Engineer: The target is a WYL domain-containing protein from Thalassobacillus.

Target sequence: MNGVLHRAQDSGKKLEMIYVSCDNQITHRIVKVLQVNEEEILAFCYKRRQVRRFKKNNILSVGSIRKQIGA

Starting nanobody, numbered sequentially along the chain: QVQLQESGGGLVAAGGSLRLSCAASGNVSSIIVDGWYRQAPGKERELVASIVTEELINYADSVKGRFTISRDNAKNTVYLAMASLKPEDTAVYYCAALTAAGVPGPYGPGYEFNYWGQGTQVTVSS

The two are predicted to dock like this:
């Protein structure tokens, strides 16, 4: 996970992120990672159009946005 | 701590142009978002423009196409270029910064900028 986050910070590429709230609600977000800290990240959340703070321990997964290429 | 200082305000005729500047000093490396707000008499302060990166810029609908926000990282200065000015653009303009420490969690209320300049008056005559 940390490797993906740091590479995204450096590249500026969007990530898909699955995040869990304290109420155990799972959300899917598209983010641009701005800063990676020890326990948290700062990222621009495209849905909210705002910079938000995410705890690493609550990030279930991150991945590059892939466009499926059809035949 | 961050200090912000606006300049470039003044009186201008309708249809005219101005460029506002916001010089930042102090712990400027902690700034994540820069913005411009304005407050007209009797109105609430409103966001005019914000910049996170050159690709992530937001404008109020009332200024789209007329105003341009930009940042010069070498000078730690944020600009607001205002063109085609209208009397309704008359307000005190404030530059603002959101530092890393002020960034809210993902479910909190909308964020507010945690550092502000003193404001510069822009007056557009008819």
């Amino acid at each position: 996970m940390n490797g993906v986050l740091h590479r995204a910070q450096d590249s500026g590429k969007k990530l898909e992120m699955i995040y869990v709230s304290c109420d155990n609600q799972i959300t899917h977000r598209i983010v641009k990672v701005l800063q990676v800290n020890e326990e948290e990240i700062l990222a621009f959340c495209y849905k909210r159009r705002q910079v938000r703070r995410f705890k690493k321990n609550n990030i279930l997964s991150v991945g590059s946005i892939r466009k499926q290429i059809g035949a | 701590q961050v200090q912000l200082q606006e300049s470039g305000g003044g009186l201008v005729a309708a249809g005219g142009s101005l460029r506002l500047s916001c010089a930042a000093s102090g712990n400027v490396s902690s700034i994540i978002v820069d913005g411009w707000y304005r407050q007209a008499p009797g109105k609430e302060r409103e966001l005019v423009a914000s910049i996170v990166t050159e690709e992530l810029i937001n404008y109020a609908d009332s200024v789209k196409g007329r105003f341009t926000i930009s940042r010069d990282n070498a000078k730690n200065t944020v600009y607001l270029a205002m063109a085609s000015l209208k009397p309704e653009d008359t307000a005190v303009y404030y530059c603002a910064a959101l530092t890393a420490a002020g960034v809210p969690g993902p479910y909190g209320p909308g964020y507010e900028f945690n550092y502000w300049g003193q404001g510069t008056q822009v007056t557009v005559s008819s």

Analyst: Every structure and outcome here is computed, with no laboratory measurement behind it.

Engineer: What does G108S+Y111E do in CDR3? Gly108's backbone hydrogen-bonds to target Arg52, and Tyr111 rests on target Gln50 and Val51.

Analyst: Computed binding goes up, making this the incumbent, the best design so far. Ser108's backbone reaches target Arg48 as well as Arg52, while Glu111 finds no lasting partner. Negative charge may suit this arginine-rich surface, but neither replacement can be credited separately.

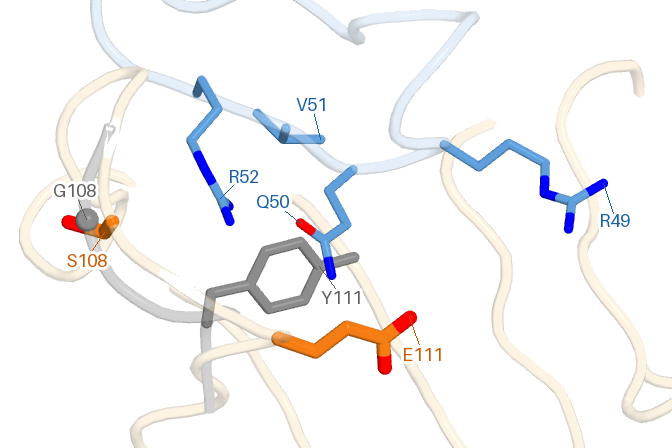
G108S+Y111E near target Gln50, Val51 and Arg52, with old side chains gray, new ones orange and target residues blue. Only one of the repeated predictions is pictured each time, with dashes for its possible hydrogen bonds; the description keeps to bonds found in a majority of the models.

Engineer: And P106I? Pro106 lies against target Tyr19 and Phe54, its backbone bonded to Arg29.

Analyst: The calculation strongly disfavors it, so the incumbent stays. No reliable pose emerges, leaving no contacts to explain why.

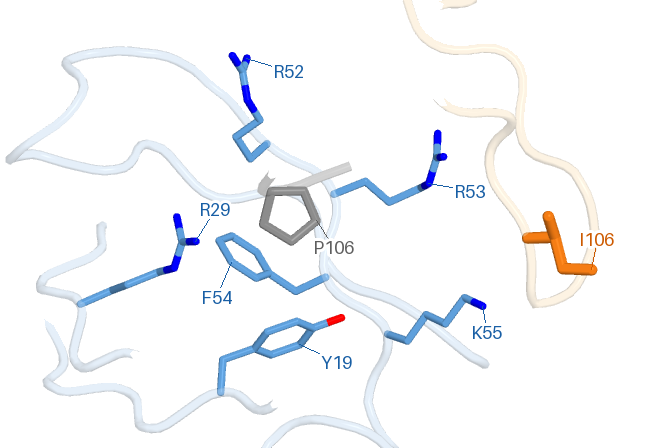
P106I laid onto the earlier pose, near target Tyr19, Arg29 and Phe54.

Engineer: What about P106I+Y107D? Tyr107 touches target Tyr19 and Ser21.

Analyst: The pair is expected to enhance affinity and becomes the incumbent. Ile106 nestles among target Tyr19, Arg29, Cys45, Arg52 and Phe54, with backbone bonds to Arg48 and Arg53. Asp107 touches target Ser21 and hydrogen-bonds to Cys22's backbone. Since isoleucine alone fares badly, it probably needs this smaller, acidic neighbor to settle in.

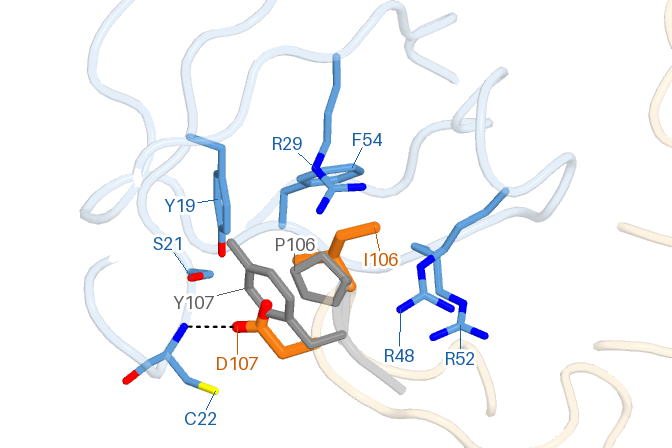
P106I+Y107D near target Tyr19, Ser21, Cys22 and Phe54.

Engineer: Next is L56Y+G105K. Leu56, in CDR2, sits on target Phe44 and Tyr46, and Gly105's backbone bonds to target Arg52.

Analyst: Computed binding drops sharply, and both are discarded. Tyr56 hydrogen-bonds to target Lys32 and Tyr46 but leaves Phe44. Lys105 keeps the backbone bond while bringing positive charge toward the target's arginines. Either could be costly.

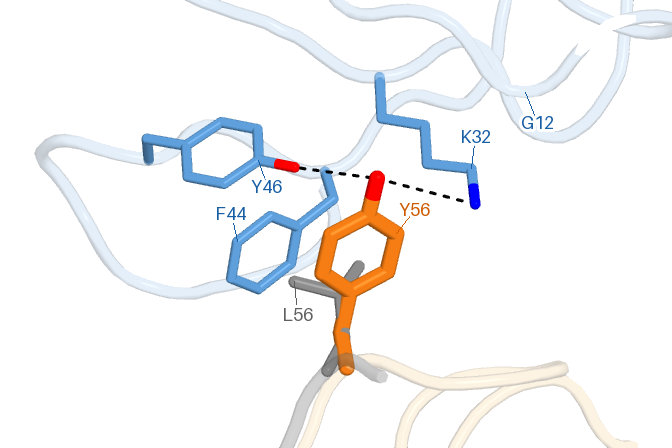
L56Y beside target Lys32, Phe44 and Tyr46.

Engineer: How does V52S+G105T fare? Binder Val52 contacts target Leu34, Phe44 and Val51.

Analyst: It is disfavored by the calculation and set aside. Ser52 makes no stable contact, whereas Thr105 retains the bond to target Arg52. Lost hydrophobic packing is a plausible cause, though threonine may contribute.

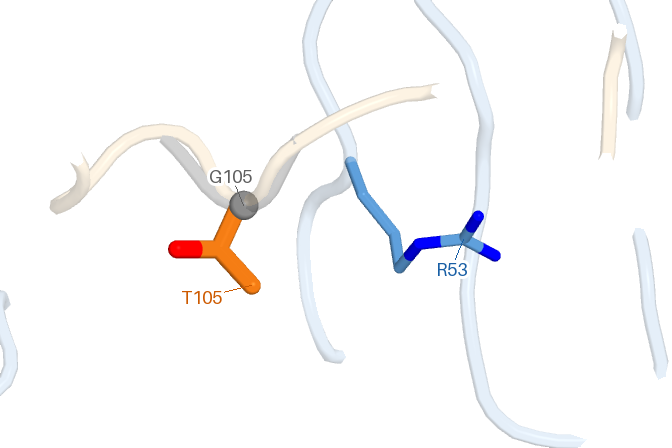
G105T beside target Arg53.

Engineer: What of V103Q? Val103 fits against target Leu42, Val51, Arg52 and Arg53, and its backbone bonds to Arg53.

Analyst: Expect much lower affinity; the incumbent stands. The model cannot place this mutant with confidence. A longer, polar side chain probably suits that largely nonpolar seat poorly.

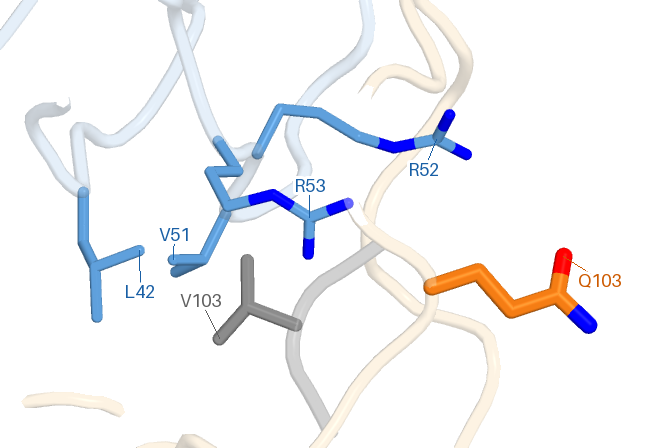
V103Q laid onto the earlier pose, near target Leu42, Val51, Arg52 and Arg53.

Engineer: Consider I106E+E112A. Ile106 fills the site by target Tyr19 and Phe54, while Glu112 touches target Gln50 and bonds to Val51's backbone.

Analyst: Computed binding goes down, so neither is kept. Glu106 forms a salt bridge with target Arg29 but no longer packs against Cys45 or Arg52. Ala112 only grazes Gln50, and binder Asp107 loses its hold on Ser21 and Cys22. These losses may outweigh the bridge.

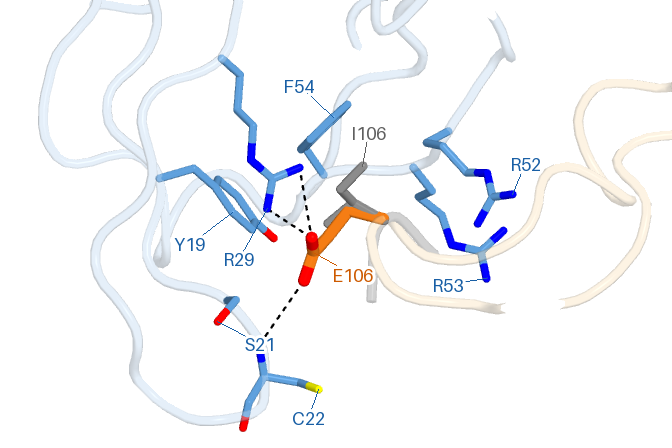
I106E near target Tyr19, Cys22, Arg29 and Phe54.

Engineer: And S108N+E112D? Ser108's backbone bonds to target Arg52, and Glu112 is still at Gln50 and Val51.

Analyst: Predicted affinity holds about level, and the incumbent remains. Asn108 bonds through its backbone to target Arg48 and Arg52, and Asp112 trades the old contacts for a salt bridge with Arg52. The exchange looks roughly even.

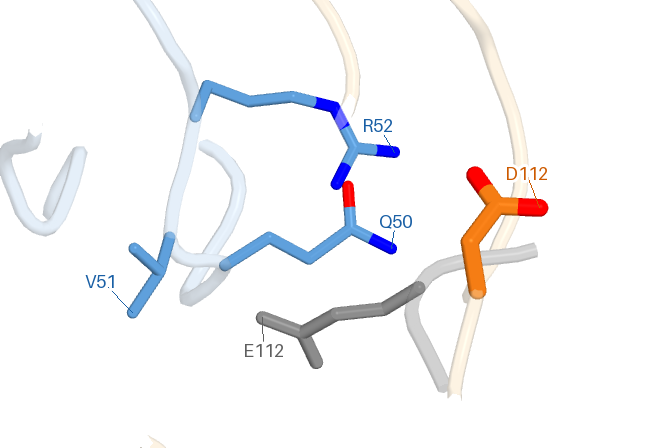
E112D near target Gln50, Val51 and Arg52.

Engineer: What happens with L98K+V103E? Leu98 only brushes target Val51, and Val103 occupies its seat by target Leu42.

Analyst: This mutant is heavily disfavored and dropped. The pose shifts: Glu103 moves to target Tyr19 and salt-bridges with Lys55, Lys98 has no steady partner, and binder Val33 and Val52 leave target Val51. As with glutamine, polarity at 103 is suspect, though Lys98 may share the blame.

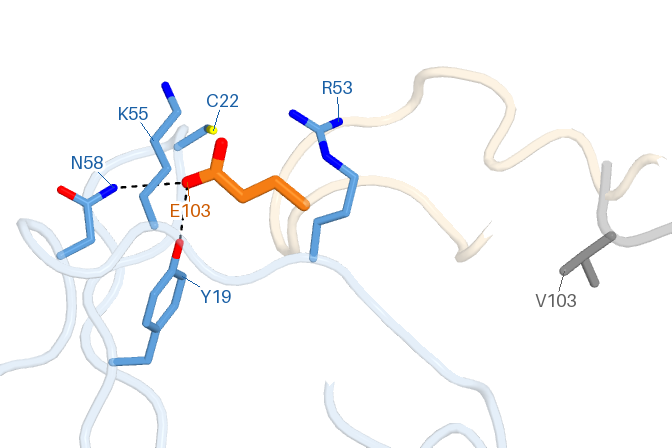
V103E with the old binder laid onto the new pose, near target Tyr19, Arg53 and Lys55.

Engineer: How about I106E alone, replacing the isoleucine that packs against target Tyr19, Cys45 and Phe54?

Analyst: It is expected to reduce affinity, so isoleucine stays. Glu106 bridges to target Arg29 and Arg48, yet again gives up packing on Cys45 and Arg52. This site seems to reward hydrophobic filling over charge pairing.

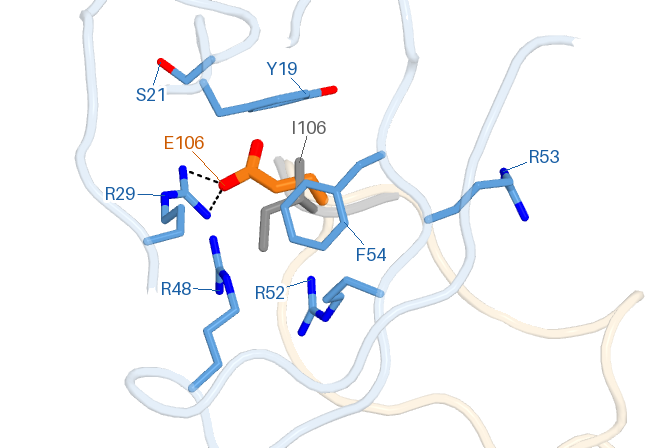
I106E among target Tyr19, Arg29, Arg48 and Phe54.

Engineer: Then T53D+N58D? Binder Thr53 scarcely reaches target Lys32, and binder Asn58 hydrogen-bonds to target Arg49.

Analyst: Computed binding hardly moves, and the incumbent is retained. Asp53 salt-bridges with Lys32 and Asp58 with Arg49, while binder Val52 loses target Val51. Exposed bridges often barely repay the water they displace, which may apply here.

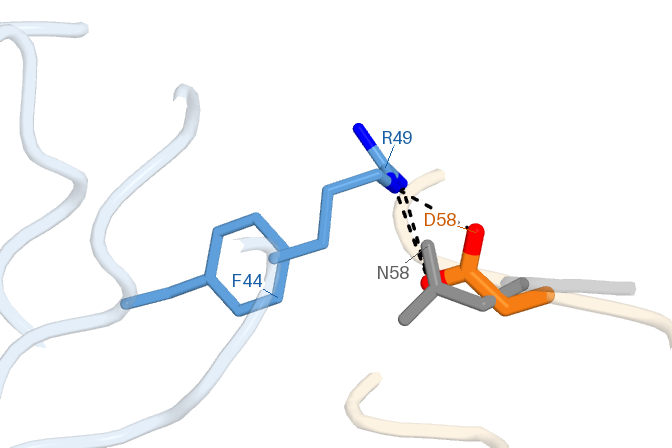
N58D beside target Phe44 and Arg49.

Engineer: What about L56K+P104T? Leu56 covers target Phe44 and Tyr46. Pro104 leans on target Arg52 and pairs backbone to backbone with Arg53.

Analyst: Predicted affinity falls steeply, and neither carries forward. There is no trustworthy pose to inspect. Lys56 might be repelled by target Lys32, or Thr104 might disturb the loop.

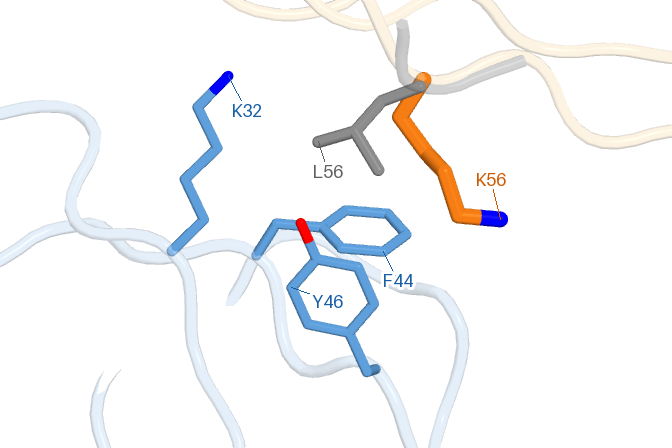
L56K near target Lys32, Phe44 and Tyr46.

Engineer: And L98S+I106P? Leu98 skims target Val51, while Ile106 adds backbone bonds with target Arg48 and Arg53 to its packing.

Analyst: The calculation weighs heavily against it, leaving the incumbent in place. Ser98 has no lasting contact, and Pro106 keeps only target Tyr19 and Phe54. Proline lacks a backbone NH to donate, which may matter, but its effect is not isolated.

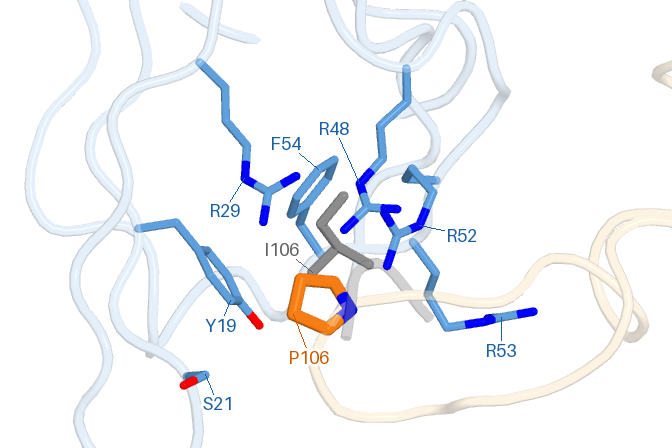
I106P near target Tyr19, Arg48, Arg53 and Phe54.

Engineer: How does L56D+I57S compare? Leu56 rests on target Phe44 and Tyr46, and Ile57 hardly meets target Arg49.

Analyst: Expected affinity is essentially unchanged, so it is not adopted. Asp56 stays against both rings, hydrogen-bonds to Tyr46 and salt-bridges with target Lys32. Ser57's backbone bonds to Arg49. The polar contacts may simply compensate for the lost hydrophobic side chains.

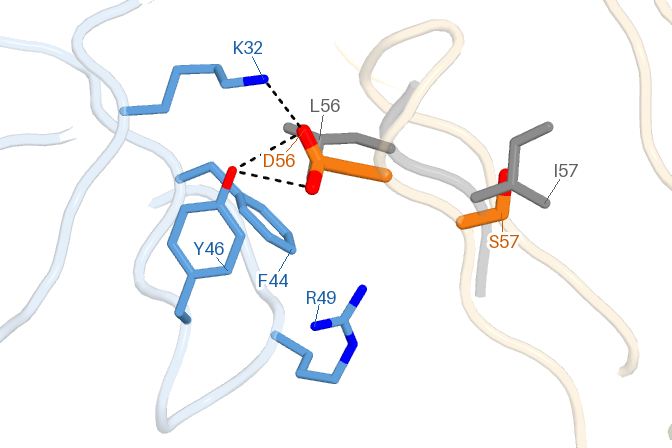
L56D+I57S near target Lys32, Phe44, Tyr46 and Arg49.

Engineer: What does P104Q do, given the proline's packing on target Arg52 and backbone pairing with Arg53?

Analyst: The calculation is about neutral, and proline stays. Gln104 loses the packing but preserves the pairing, suggesting that the backbone matters more than the ring.

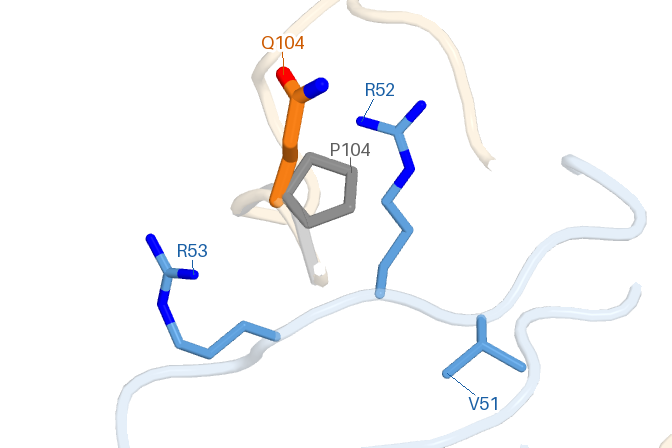
P104Q beside target Val51, Arg52 and Arg53.

Engineer: And G105D, where glycine offers just a backbone bond to target Arg52?

Analyst: Computed binding rises, giving a new incumbent. Asp105 keeps that bond and adds a salt bridge with target Arg53, while binder Glu111 gains a hydrogen bond to target Gln50. The acid probably helps by pairing charges without sacrificing any packing.

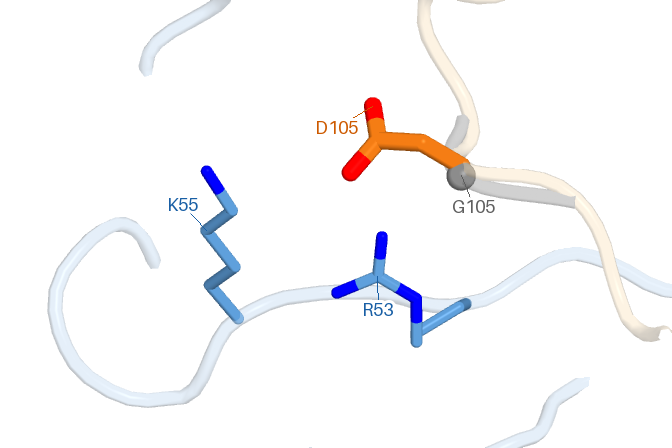
G105D near target Arg53 and Lys55.

Engineer: What about V103P+D107Y? Val103 sits against target Leu42 and Val51, and Asp107 holds target Ser21 and Cys22.

Analyst: A large loss of affinity is expected, so the incumbent stays. No dependable pose is found. The mutant restores the Ile106 and Tyr107 combination that fared badly earlier, and Pro103 may also distort the loop.

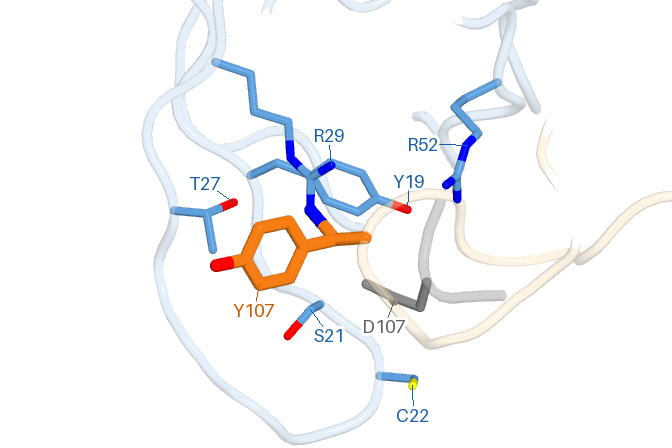
D107Y near target Tyr19, Ser21, Cys22 and Thr27.

Engineer: Which design comes out best overall?

Analyst: The one carrying G105D+P106I+Y107D+G108S+Y111E, all in CDR3. The calculation favors it far above the start and models its interface confidently.

Its sequence: QVQLQESGGGLVAAGGSLRLSCAASGNVSSIIVDGWYRQAPGKERELVASIVTEELINYADSVKGRFTISRDNAKNTVYLAMASLKPEDTAVYYCAALTAAGVPDIDSPGEEFNYWGQGTQVTVSS

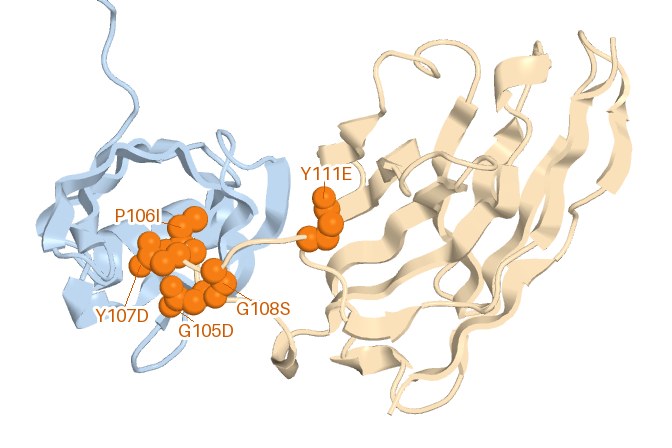
The whole final complex, target pale blue and binder pale orange, with side chains that differ from the start as orange spheres.

Engineer: So what does this target want from a binder?

Analyst: The predictions favor a CDR3 whose backbone bonds along target Arg48, Gln50, Arg52 and Arg53, anchored by hydrophobic side chains. Those are binder Val103 against target Leu42 and Val51, and Ile106 by target Tyr19, Cys45 and Phe54. In CDR2, they favor keeping Val52 on target Leu34, Phe44 and Val51.

Acids are favored beside the anchors: Asp105 facing target Arg53, and Asp107, partnered with Ile106, at target Cys22. Binder position 104 tolerates glutamine, while extra CDR2 salt bridges bring no predicted gain.

The predictions argue against polar residues at binder 103, glutamate at 106 and tyrosine next to Ile106. Every mutant adding lysine also fares badly, though always with a second replacement. Charge pairing seems most useful where it supplements the hydrophobic packing.